Scientist: The target is 7,8-dihydroneopterin aldolase from an Oscillospiraceae bacterium: MEECETMTSDRIIIKGLEIFAHHGVLPEEKRDGQYFYLDIELSVDLSAASVSDELGDTINYDEVCRIAGEVMTASVYDLIEKAAGEVCTALLKAFPTVEQVDLTLRKPSAPVCRKVDYAAVRLVRGRI

The starting nanobody, numbered sequentially along its chain, is: QVQLVESGGGSVQAGGSLRLSCAASGYPVIKMPIGWFRQAPGKEREGVAALFGLTDTTYYADSVKGRFTVSLDNAKNTVYLQMNSLKPEDTALYYCAAARSFGRLNIDPEDYDYWGQGTQVTVSA

The two are predicted to dock like this:
Amino acid sequence: MEECETMTSDRIIIKGLEIFAHHGVLPEEKRDGQYFYLDIELSVDLSAASVSDELGDTINYDEVCRIAGEVMTASVYDLIEKAAGEVCTALLKAFPTVEQVDLTLRKPSAPVCRKVDYAAVRLVRGRI
Amino acid sequence: QVQLVESGGGSVQAGGSLRLSCAASGYPVIKMPIGWFRQAPGKEREGVAALFGLTDTTYYADSVKGRFTVSLDNAKNTVYLQMNSLKPEDTALYYCAAARSFGRLNIDPEDYDYWGQGTQVTVSA
């Protein structure tokens, strides 16, 4: 009974994409900005490209990085949850063959009361 | 590579409406910031409105807020400028433009890389 297609296990992976942006609730965050980091995993069937060696059969990861960076800087949000959500939505719009976006947005300079390496959110978004 | 062609200009009486089209080729318009600009005789080119389709973000010059609306039809790779309640001071040559990258959505002509040839809008009193 195969009425539902399973999601591919193939992934395109971007790790540690550095972006300077102004997200945060504090006035000094919005004024001064800070570095954020994206880890992006795109679920997409790579079987055609893995055989053909054709760029047209895959997703250009340089384009993924450019779009993610532009979305991160196009607006200023209070919450990294909102910023991460916008990046996921934009990537699904930009790349119709992507089945799912698994995205982590890291904020190393998050204003917390104890020393941490970073605060982060992870969103997993598929097509509805 | 990216080519932009404006259309829909014309003459109209004050209070009227026009819709401009910016048909793009060579790259998906939803993936680029698209701006509308205008230049009246003897004046410098000024920004009117901008749109980034991936985030549905828009920006408008104060002089057109509430009267002009930008929109995108991804299937036609086309951006529109709906101009309502037109005034004689809206008379200008209207251009669409695309940016290869930007830090924040804006209407500064110097941040735009690809330009159309323009379409004339004339609003008579």

Colleague: Every structure and outcome here comes from prediction, and none from measurement.

Scientist: The first step is S101T, in the binder's CDR3, where Ser101 only grazes the target's Glu70. Is predicted binding lower or higher afterwards?

Colleague: Neither; it is essentially the same, so the starting design remains our template, the best so far. Thr101 rests against the target's Arg66, while the binder's Lys31 stops packing against Glu63. Those changes may offset each other.

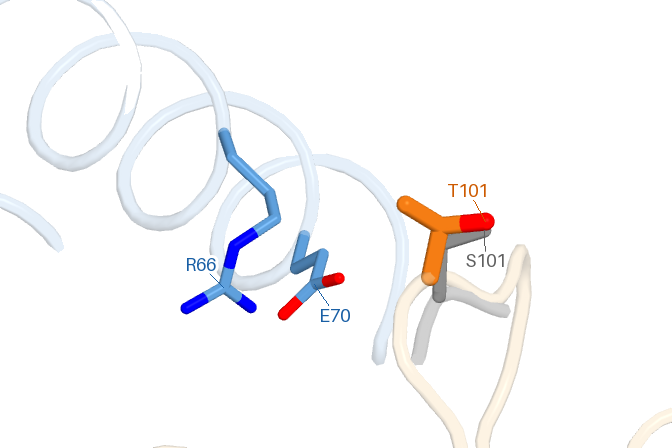
S101T beside the target's Arg66 and Glu70, with the old side chain gray, the new one orange and target residues blue. Only one of the repeated predictions is pictured each time, with dashes for its possible hydrogen bonds; the text goes by what most predictions agree on, which may be fewer bonds.

Scientist: In CDR2, Thr57 brushes Ser75 in a target loop. I'm curious whether T57S leaves the target bound more firmly.

Colleague: No, just as firmly in the prediction, and the template stays. Ser57 makes the same glancing contact, so the missing methyl group probably contributes little.

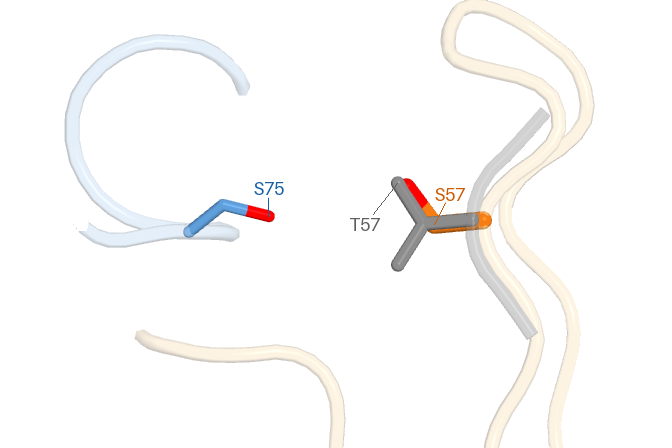
T57S near the target's Ser75.

Scientist: Arg100 in CDR3 is in faint contact with the target's Arg66 and Glu70. Does R100K favor binding or disfavor it?

Colleague: Neither, the prediction suggests, so it isn't kept. Lys100 hydrogen-bonds to the target's Arg66 through its backbone, which needs no particular side chain, and the positive charge is preserved.

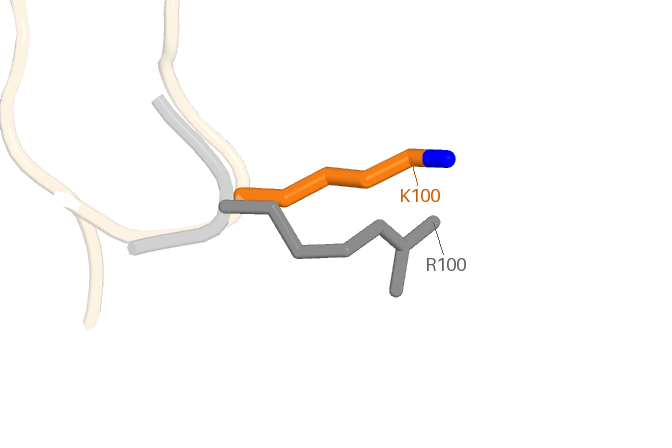
R100K, with no target residue near enough to be drawn.

Scientist: Next is F52I+S101A+F102G+G103S. Phe52 in CDR2 lies against the target's helical Glu70 and Val71. In CDR3, Ser101 grazes Glu70, Phe102 leans on it, and Gly103's backbone hydrogen-bonds to the target's Thr73. Would this disrupt binding?

Colleague: Yes, predicted binding is weaker, and the template stands. Ile52 has no lasting contact, and Ala101 only skims the target. Gly102's backbone bonds to Glu70, Ser103 rests on the target's Glu70 and Ala74, and Gly53's backbone reaches its Lys93. But the binder's Lys31 loses much of its hold. Removing both rings may cost more than the new contacts repay, though no replacement is isolated.

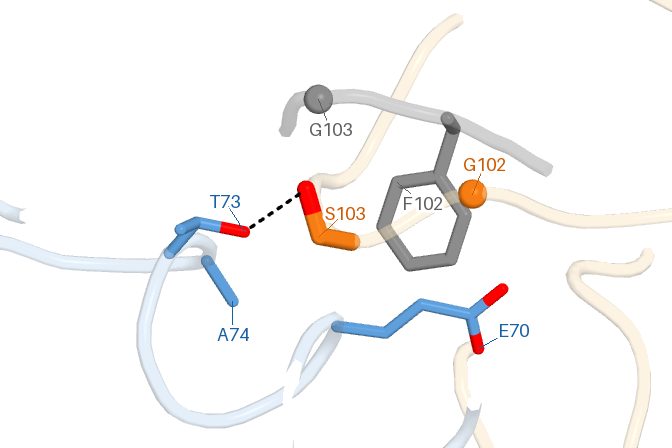
G103S and F102G by the target's Glu70, Thr73 and Ala74, with the old binder overlaid on the new pose.

Scientist: Lys31 in CDR1 packs against the target's Glu63, Ile67 and Ala94, forms a salt bridge with Glu63 and hydrogen-bonds to Ala94's backbone. Does the K31Y variant bind more tightly than the template?

Colleague: No; predicted binding is far weaker, with no reliable placement on the target, so lysine stays. Its slender chain can lie along nonpolar surface and still deliver a charged hydrogen-bond donor. A rigid, neutral ring probably cannot do both here.

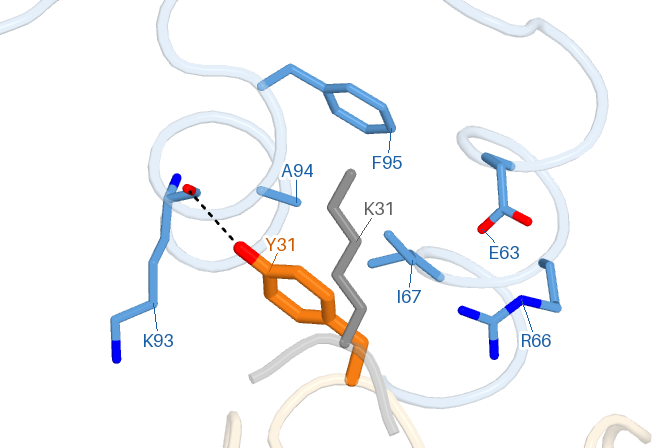
K31Y among target residues including Glu63, Ile67 and Ala94.

Scientist: Tell me what F52L+L54Y+F102S+R104K does to affinity. Phe52 covers the target's Glu70 and Val71, and Leu54 in CDR2 nestles among its Ile67, Ala90, Lys93 and Ala94. Phe102 leans on Glu70, and Arg104 in CDR3 brushes the target's Thr73 and Ala74.

Colleague: It leaves predicted affinity about unchanged, and the template too. Leu52 and Lys104 make no steady contact. Tyr54 packs against the target's Ile67, Val71 and Ala90 and hydrogen-bonds to Glu70, as Ser102 does through both backbone and side chain. Elsewhere, some contacts are traded for others. The new bonds to Glu70 may compensate for losing the phenylalanines.

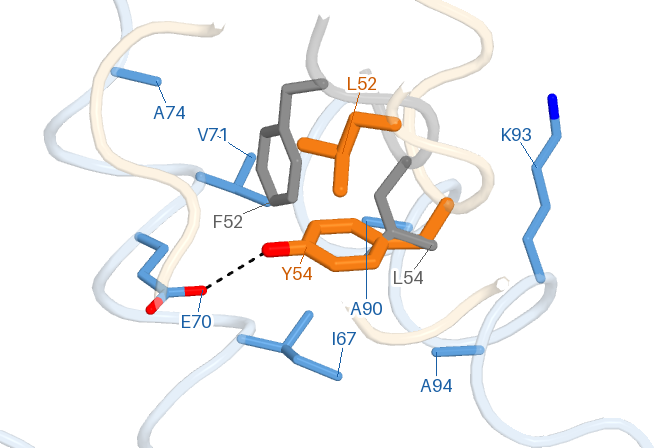
L54Y and F52L facing target residues including Ile67, Glu70, Val71 and Ala90.

Scientist: Now L54Y+D56S+F102Y+G103R. Leu54 sits between the target's Ile67 and Ala94, and Asp56 in CDR2 forms a salt bridge with its Lys93. Phe102 and Gly103 contact the target's Glu70 and Thr73, respectively. Is binding lower or higher?

Colleague: Much lower, by prediction, and none of these is kept. No dependable complex emerges. Tyr54 is tolerated in the previous combination, so its neighbors may matter. Losing the salt bridge or crowding the glycine's position could also be responsible.

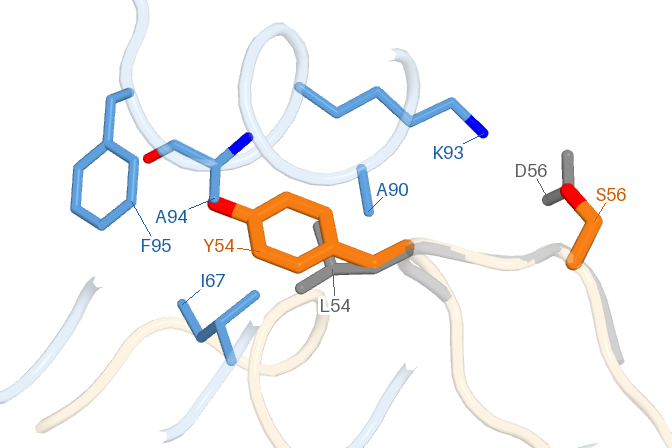
L54Y and D56S near the target's Ile67, Ala90, Lys93 and Ala94, with the variant overlaid on the earlier pose.

Scientist: What about F52Y alone, changing the ring that lies on the target's Glu70 and Val71? Is the target held more firmly?

Colleague: Yes, more firmly in the prediction, and this becomes the template. Tyr52 keeps the same packing, and the binder's Phe102 gains a backbone hydrogen bond to Glu70. The hydroxyl has no evident target partner, so the benefit may come indirectly, from how the loops settle.

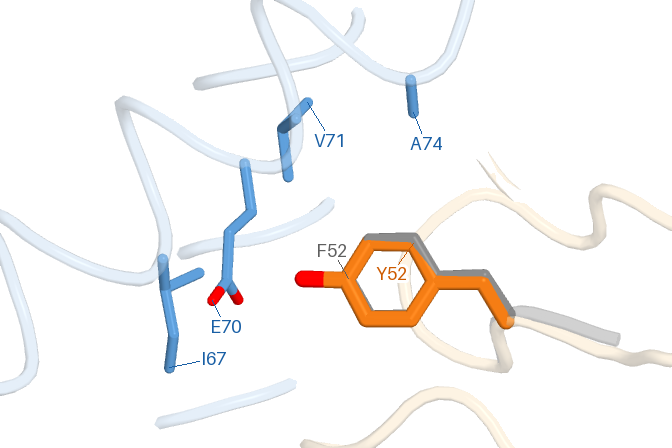
F52Y beside the target's Ile67, Glu70, Val71 and Ala74.

Scientist: Take Y27N+G53V+L54Q+F102L. Tyr27 in CDR1 hydrogen-bonds to the target's Glu63 and Arg66, and Gly53 in CDR2 skims its Lys93. Leu54 packs against the target's Ile67, Lys93 and Ala94, while Phe102 packs and bonds with Glu70. Does this favor binding or disfavor it?

Colleague: The prediction strongly disfavors it, so the Tyr52 template remains. The binder has no convincing position on the target. Asparagine may be too short to replace Tyr27, and glutamine brings a polar amide to a largely nonpolar patch, but the effects can't be separated.

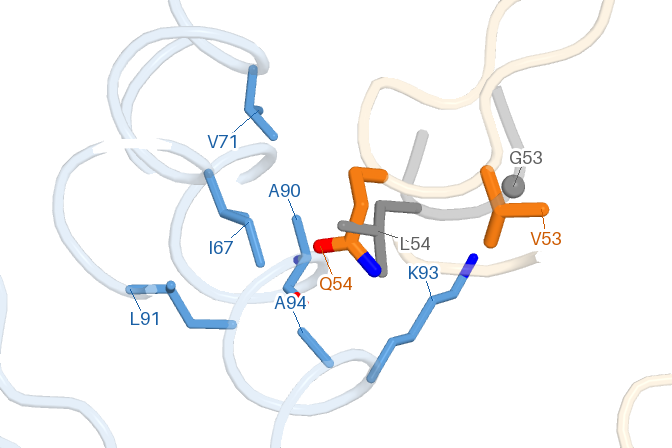
L54Q and G53V near the target's Ile67, Ala90, Lys93 and Ala94, with the variant superimposed on the earlier pose.

Scientist: Then P33L+Y52F+T57S+S101T. Pro33 in CDR1 has no regular target contact, and Tyr52 rests on the target's Glu70 and Val71. Thr57 and Ser101 just brush its Ser75 and Glu70, respectively. Would this disrupt binding?

Colleague: No, it enhances predicted binding, and the whole set goes into the new template. The restored Phe52 also reaches the target's Ala74, and Gly103 adds a backbone bond to Glu70, although Lys31 loses its salt bridge. Ser57 and Thr101 stay marginal, and Leu33 still makes no steady contact. It might reposition the loops from behind, but it is never tried alone.

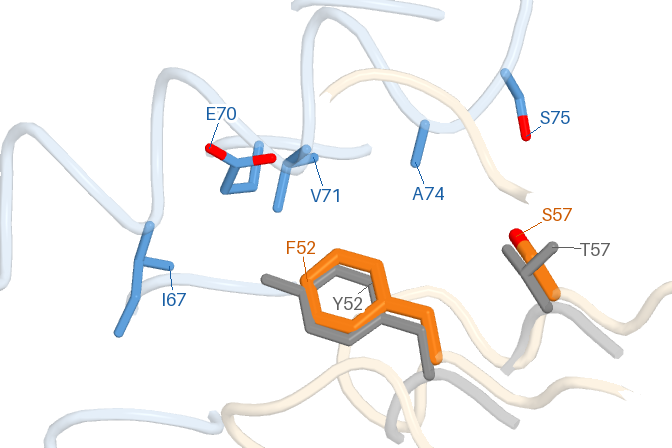
Y52F and T57S by target residues including Glu70, Val71, Ala74 and Ser75.

Scientist: Consider F52L+L54P+D56E+L105I. Phe52 now covers the target's Glu70, Val71 and Ala74, Leu54 sits in the patch around its Ile67, and Asp56 pairs with its Lys93. Leu105 in CDR3 shares a backbone-to-backbone hydrogen bond with Ala74. Does this variant bind more tightly?

Colleague: No; it is predicted to bind far more weakly and is dropped. No trustworthy arrangement appears. Proline restricts the backbone and has less reach than leucine, so a distorted CDR2 is one possible cause among several.

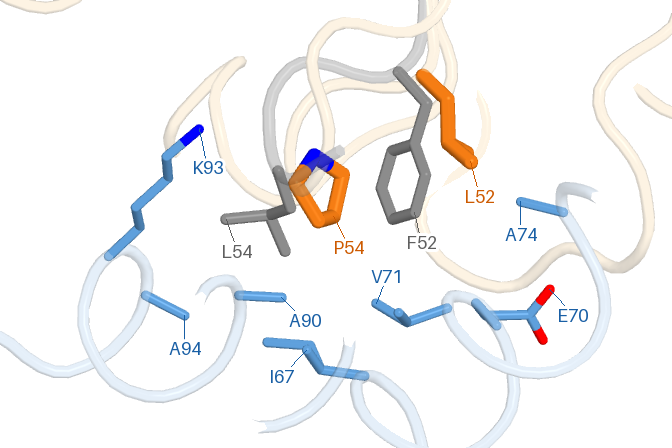
L54P and F52L near the target's Ile67, Val71, Ala90 and Ala94, with the variant placed on the earlier pose.

Scientist: Tell me what K31L+F52L+R100T+T101R does to affinity. Lys31 lies against the target's Ile67 and Ala94 and bonds to Ala94's backbone, and Phe52 sits over its Val71. Arg100 packs against the target's Arg66 and bonds to it through the backbone, while Thr101 grazes Arg66 and Glu70.

Colleague: It lowers predicted affinity sharply, so the template holds. The complex is too uncertain to read contacts from. Leucine's side chain cannot supply Lys31's hydrogen bond, and Arg101 might be repelled by the target's Arg66, though neither idea is tested separately.

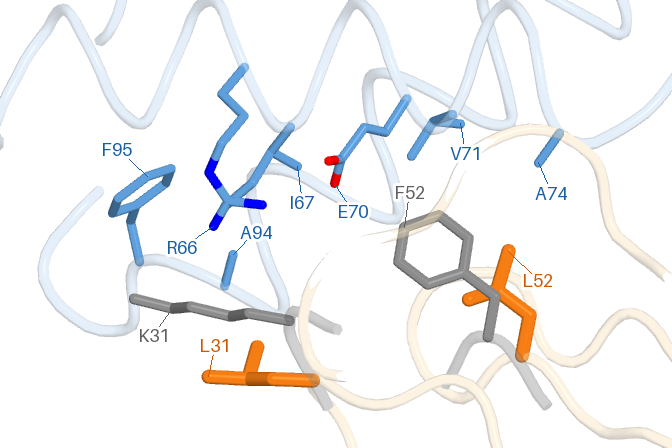
K31L and F52L near target residues including Ile67, Glu70, Val71 and Ala94.

Scientist: Next, F52Y+T55D+T101V+F102Y. Phe52 and its CDR2 neighbor Thr55 both pack against the target's Val71. Thr101 lightly touches the target's Arg66 and Glu70, and Phe102 packs and bonds with Glu70. Is binding lower or higher?

Colleague: Far lower in the prediction, with no credible docking, and the template is unchanged. Tyr52 helps on the starting design, so I suspect the other replacements or the altered background. Asp55, for example, would put a negative charge against the target's nonpolar Val71.

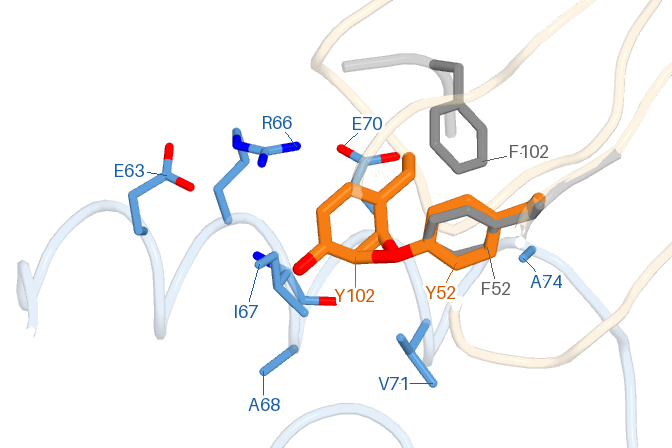
F102Y and F52Y near the target's Arg66, Ile67, Glu70 and Val71, with the variant overlaid on the earlier pose.

Scientist: Leu54 spans two target helices, touching Ile67 on one and Ala90, Lys93 and Ala94 on the other. Does L54I leave the target bound more firmly?

Colleague: No, much less firmly according to the prediction, so leucine stays. Ile54 packs only against Ala90 and Ala94. The binder's Phe52 loses the target's Ala74 and Gly103 its bond to Glu70, despite gains elsewhere at the target's Lys93 and Glu63. Isoleucine branches closer to the backbone, which probably keeps it from bridging the helices.

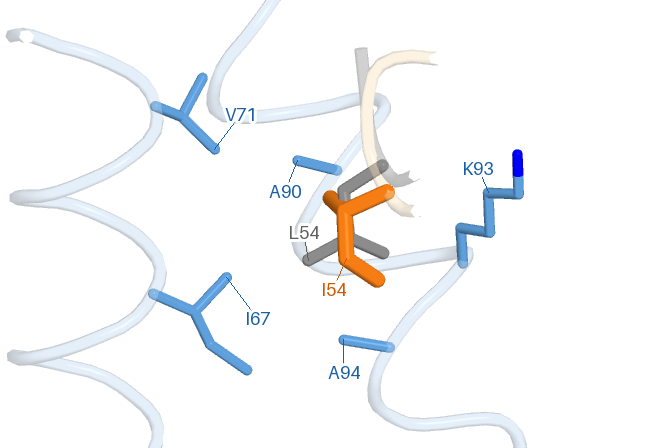
L54I among the target's Ile67, Val71, Ala90, Lys93 and Ala94.

Scientist: Does F52M, replacing the ring over the target's Glu70, Val71 and Ala74, favor binding or disfavor it?

Colleague: It heavily disfavors predicted binding and isn't kept. Met52 finds no stable contact, and the binder's Tyr27, Lys31 and Phe102 each lose part of their hold. As with leucine and isoleucine here, being hydrophobic seems insufficient to keep contact without a flat ring.

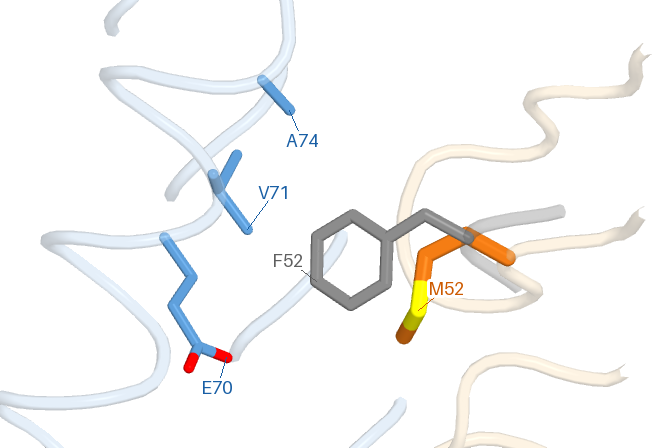
F52M facing the target's Glu70, Val71 and Ala74.

Scientist: Phe102 rests on the target's Glu70 and hydrogen-bonds to it through the backbone. Would F102L disrupt binding?

Colleague: Yes, predicted binding is badly disrupted, and Phe102 stays. Leu102 has no persistent contact, Phe52 slips off the target's Val71 and Ala74, and Gly103 loses its bond to Glu70. Lys31's salt bridge returns, without making up for it. The ring may brace both loops, and leucine lacks the hydroxyl that perhaps helps serine compensate in its earlier combination.

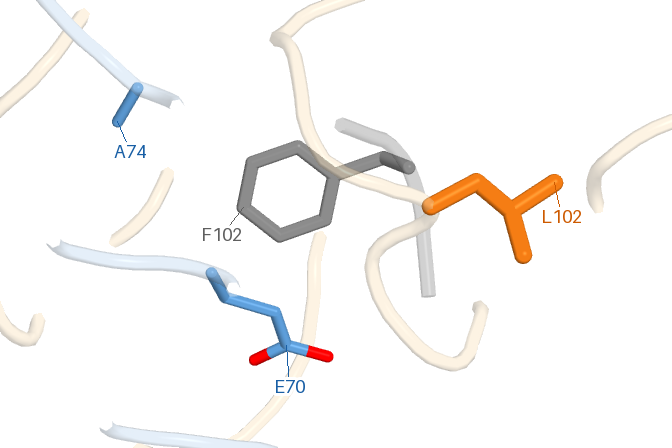
F102L near the target's Glu70 and Ala74.

Scientist: With F52W in place of the phenylalanine on the target's Glu70, Val71 and Ala74, does the binder bind more tightly than the template?

Colleague: No; predicted binding is far weaker, so we keep Phe52. Trp52 packs against the same residues, and Gly103 loses its bond to Glu70, while the binder gains contacts with the target's Lys93 and Glu63. The contacts don't explain so large a drop, though the bigger ring may push CDR3 out of place.

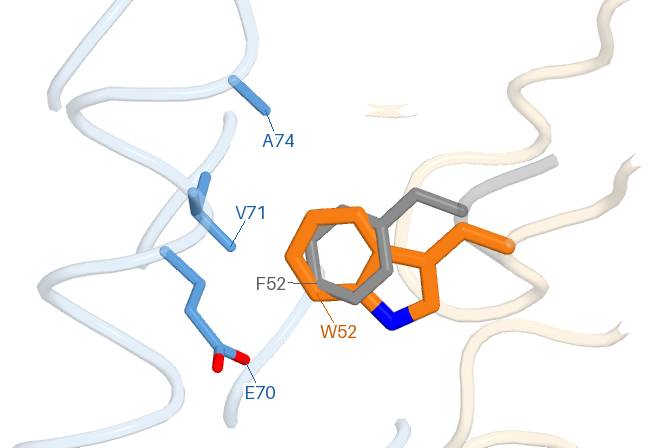
F52W against the target's Glu70, Val71 and Ala74.

Scientist: Tell me what Y27D+F52G+F102I+R104Y does to affinity. Tyr27 bonds to the target's Glu63 and Arg66, Phe52 and Phe102 both rest on its Glu70, and Arg104 skims its Thr73, Ala74 and Val76.

Colleague: It greatly lowers predicted affinity and is set aside. Asp27, Gly52 and Tyr104 make no steady contacts. Ile102 keeps the packing and backbone bond with Glu70 and reaches the target's Ile67, and Thr101 also bonds to Glu70. However, the binder's Lys31, Thr55 and Gly103 each lose a contact. Removing the rings at 27 and 52 plausibly outweighs the gains.

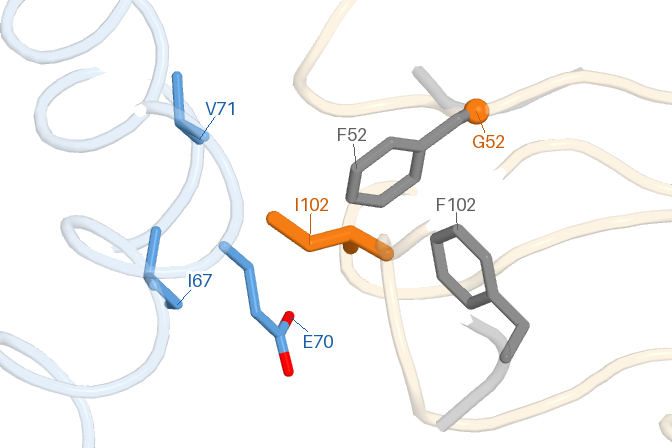
F102I and F52G by the target's Ile67, Glu70 and Val71, with the old binder overlaid on the new pose.

Scientist: Which design is best overall?

Colleague: The one carrying P33L+T57S+S101T, with position 52 back at phenylalanine. It is predicted to bind far better than the start, with moderate confidence in the interface: QVQLVESGGGSVQAGGSLRLSCAASGYPVIKMLIGWFRQAPGKEREGVAALFGLTDSTYYADSVKGRFTVSLDNAKNTVYLQMNSLKPEDTALYYCAAARTFGRLNIDPEDYDYWGQGTQVTVSA

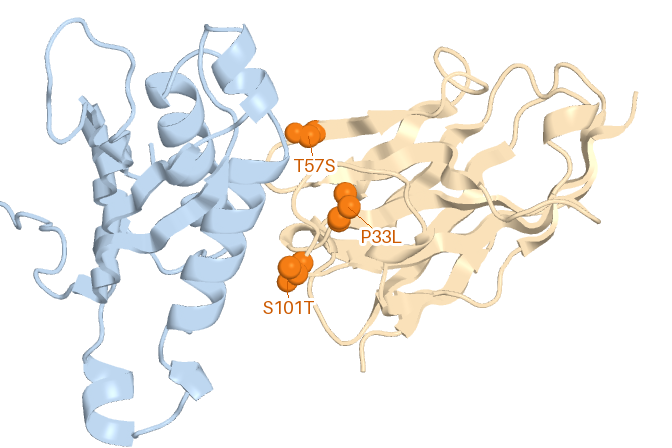
The final complex, with the target pale blue, the binder pale orange and side chains that differ from the start as orange spheres.

Scientist: So what does this target want from a binder?

Colleague: The predictions favor a close fit across its two helices. In the binder's CDR2, that means phenylalanine or tyrosine at 52 over Glu70 and Val71, and Leu54 bridging Ile67 and the Ala90–Ala94 stretch. The best design also keeps Thr55 on Val71 and Asp56 paired with Lys93, though neither is tested alone.

In CDR1, they favor Lys31 reaching the backbone of the target's Ala94, with Tyr27 bonding to Glu63 and Arg66. In CDR3, they favor a ring at 102 and backbone hydrogen bonds from positions 100, 102, 103 and 105 to the helix running from Arg66 to Ala74. Conservative replacements at 57, 100 and 101 matter little individually.

They argue against tyrosine at 31, methionine or tryptophan at 52, isoleucine at 54 and leucine at 102. At these central positions, shape appears to matter more than simply being hydrophobic.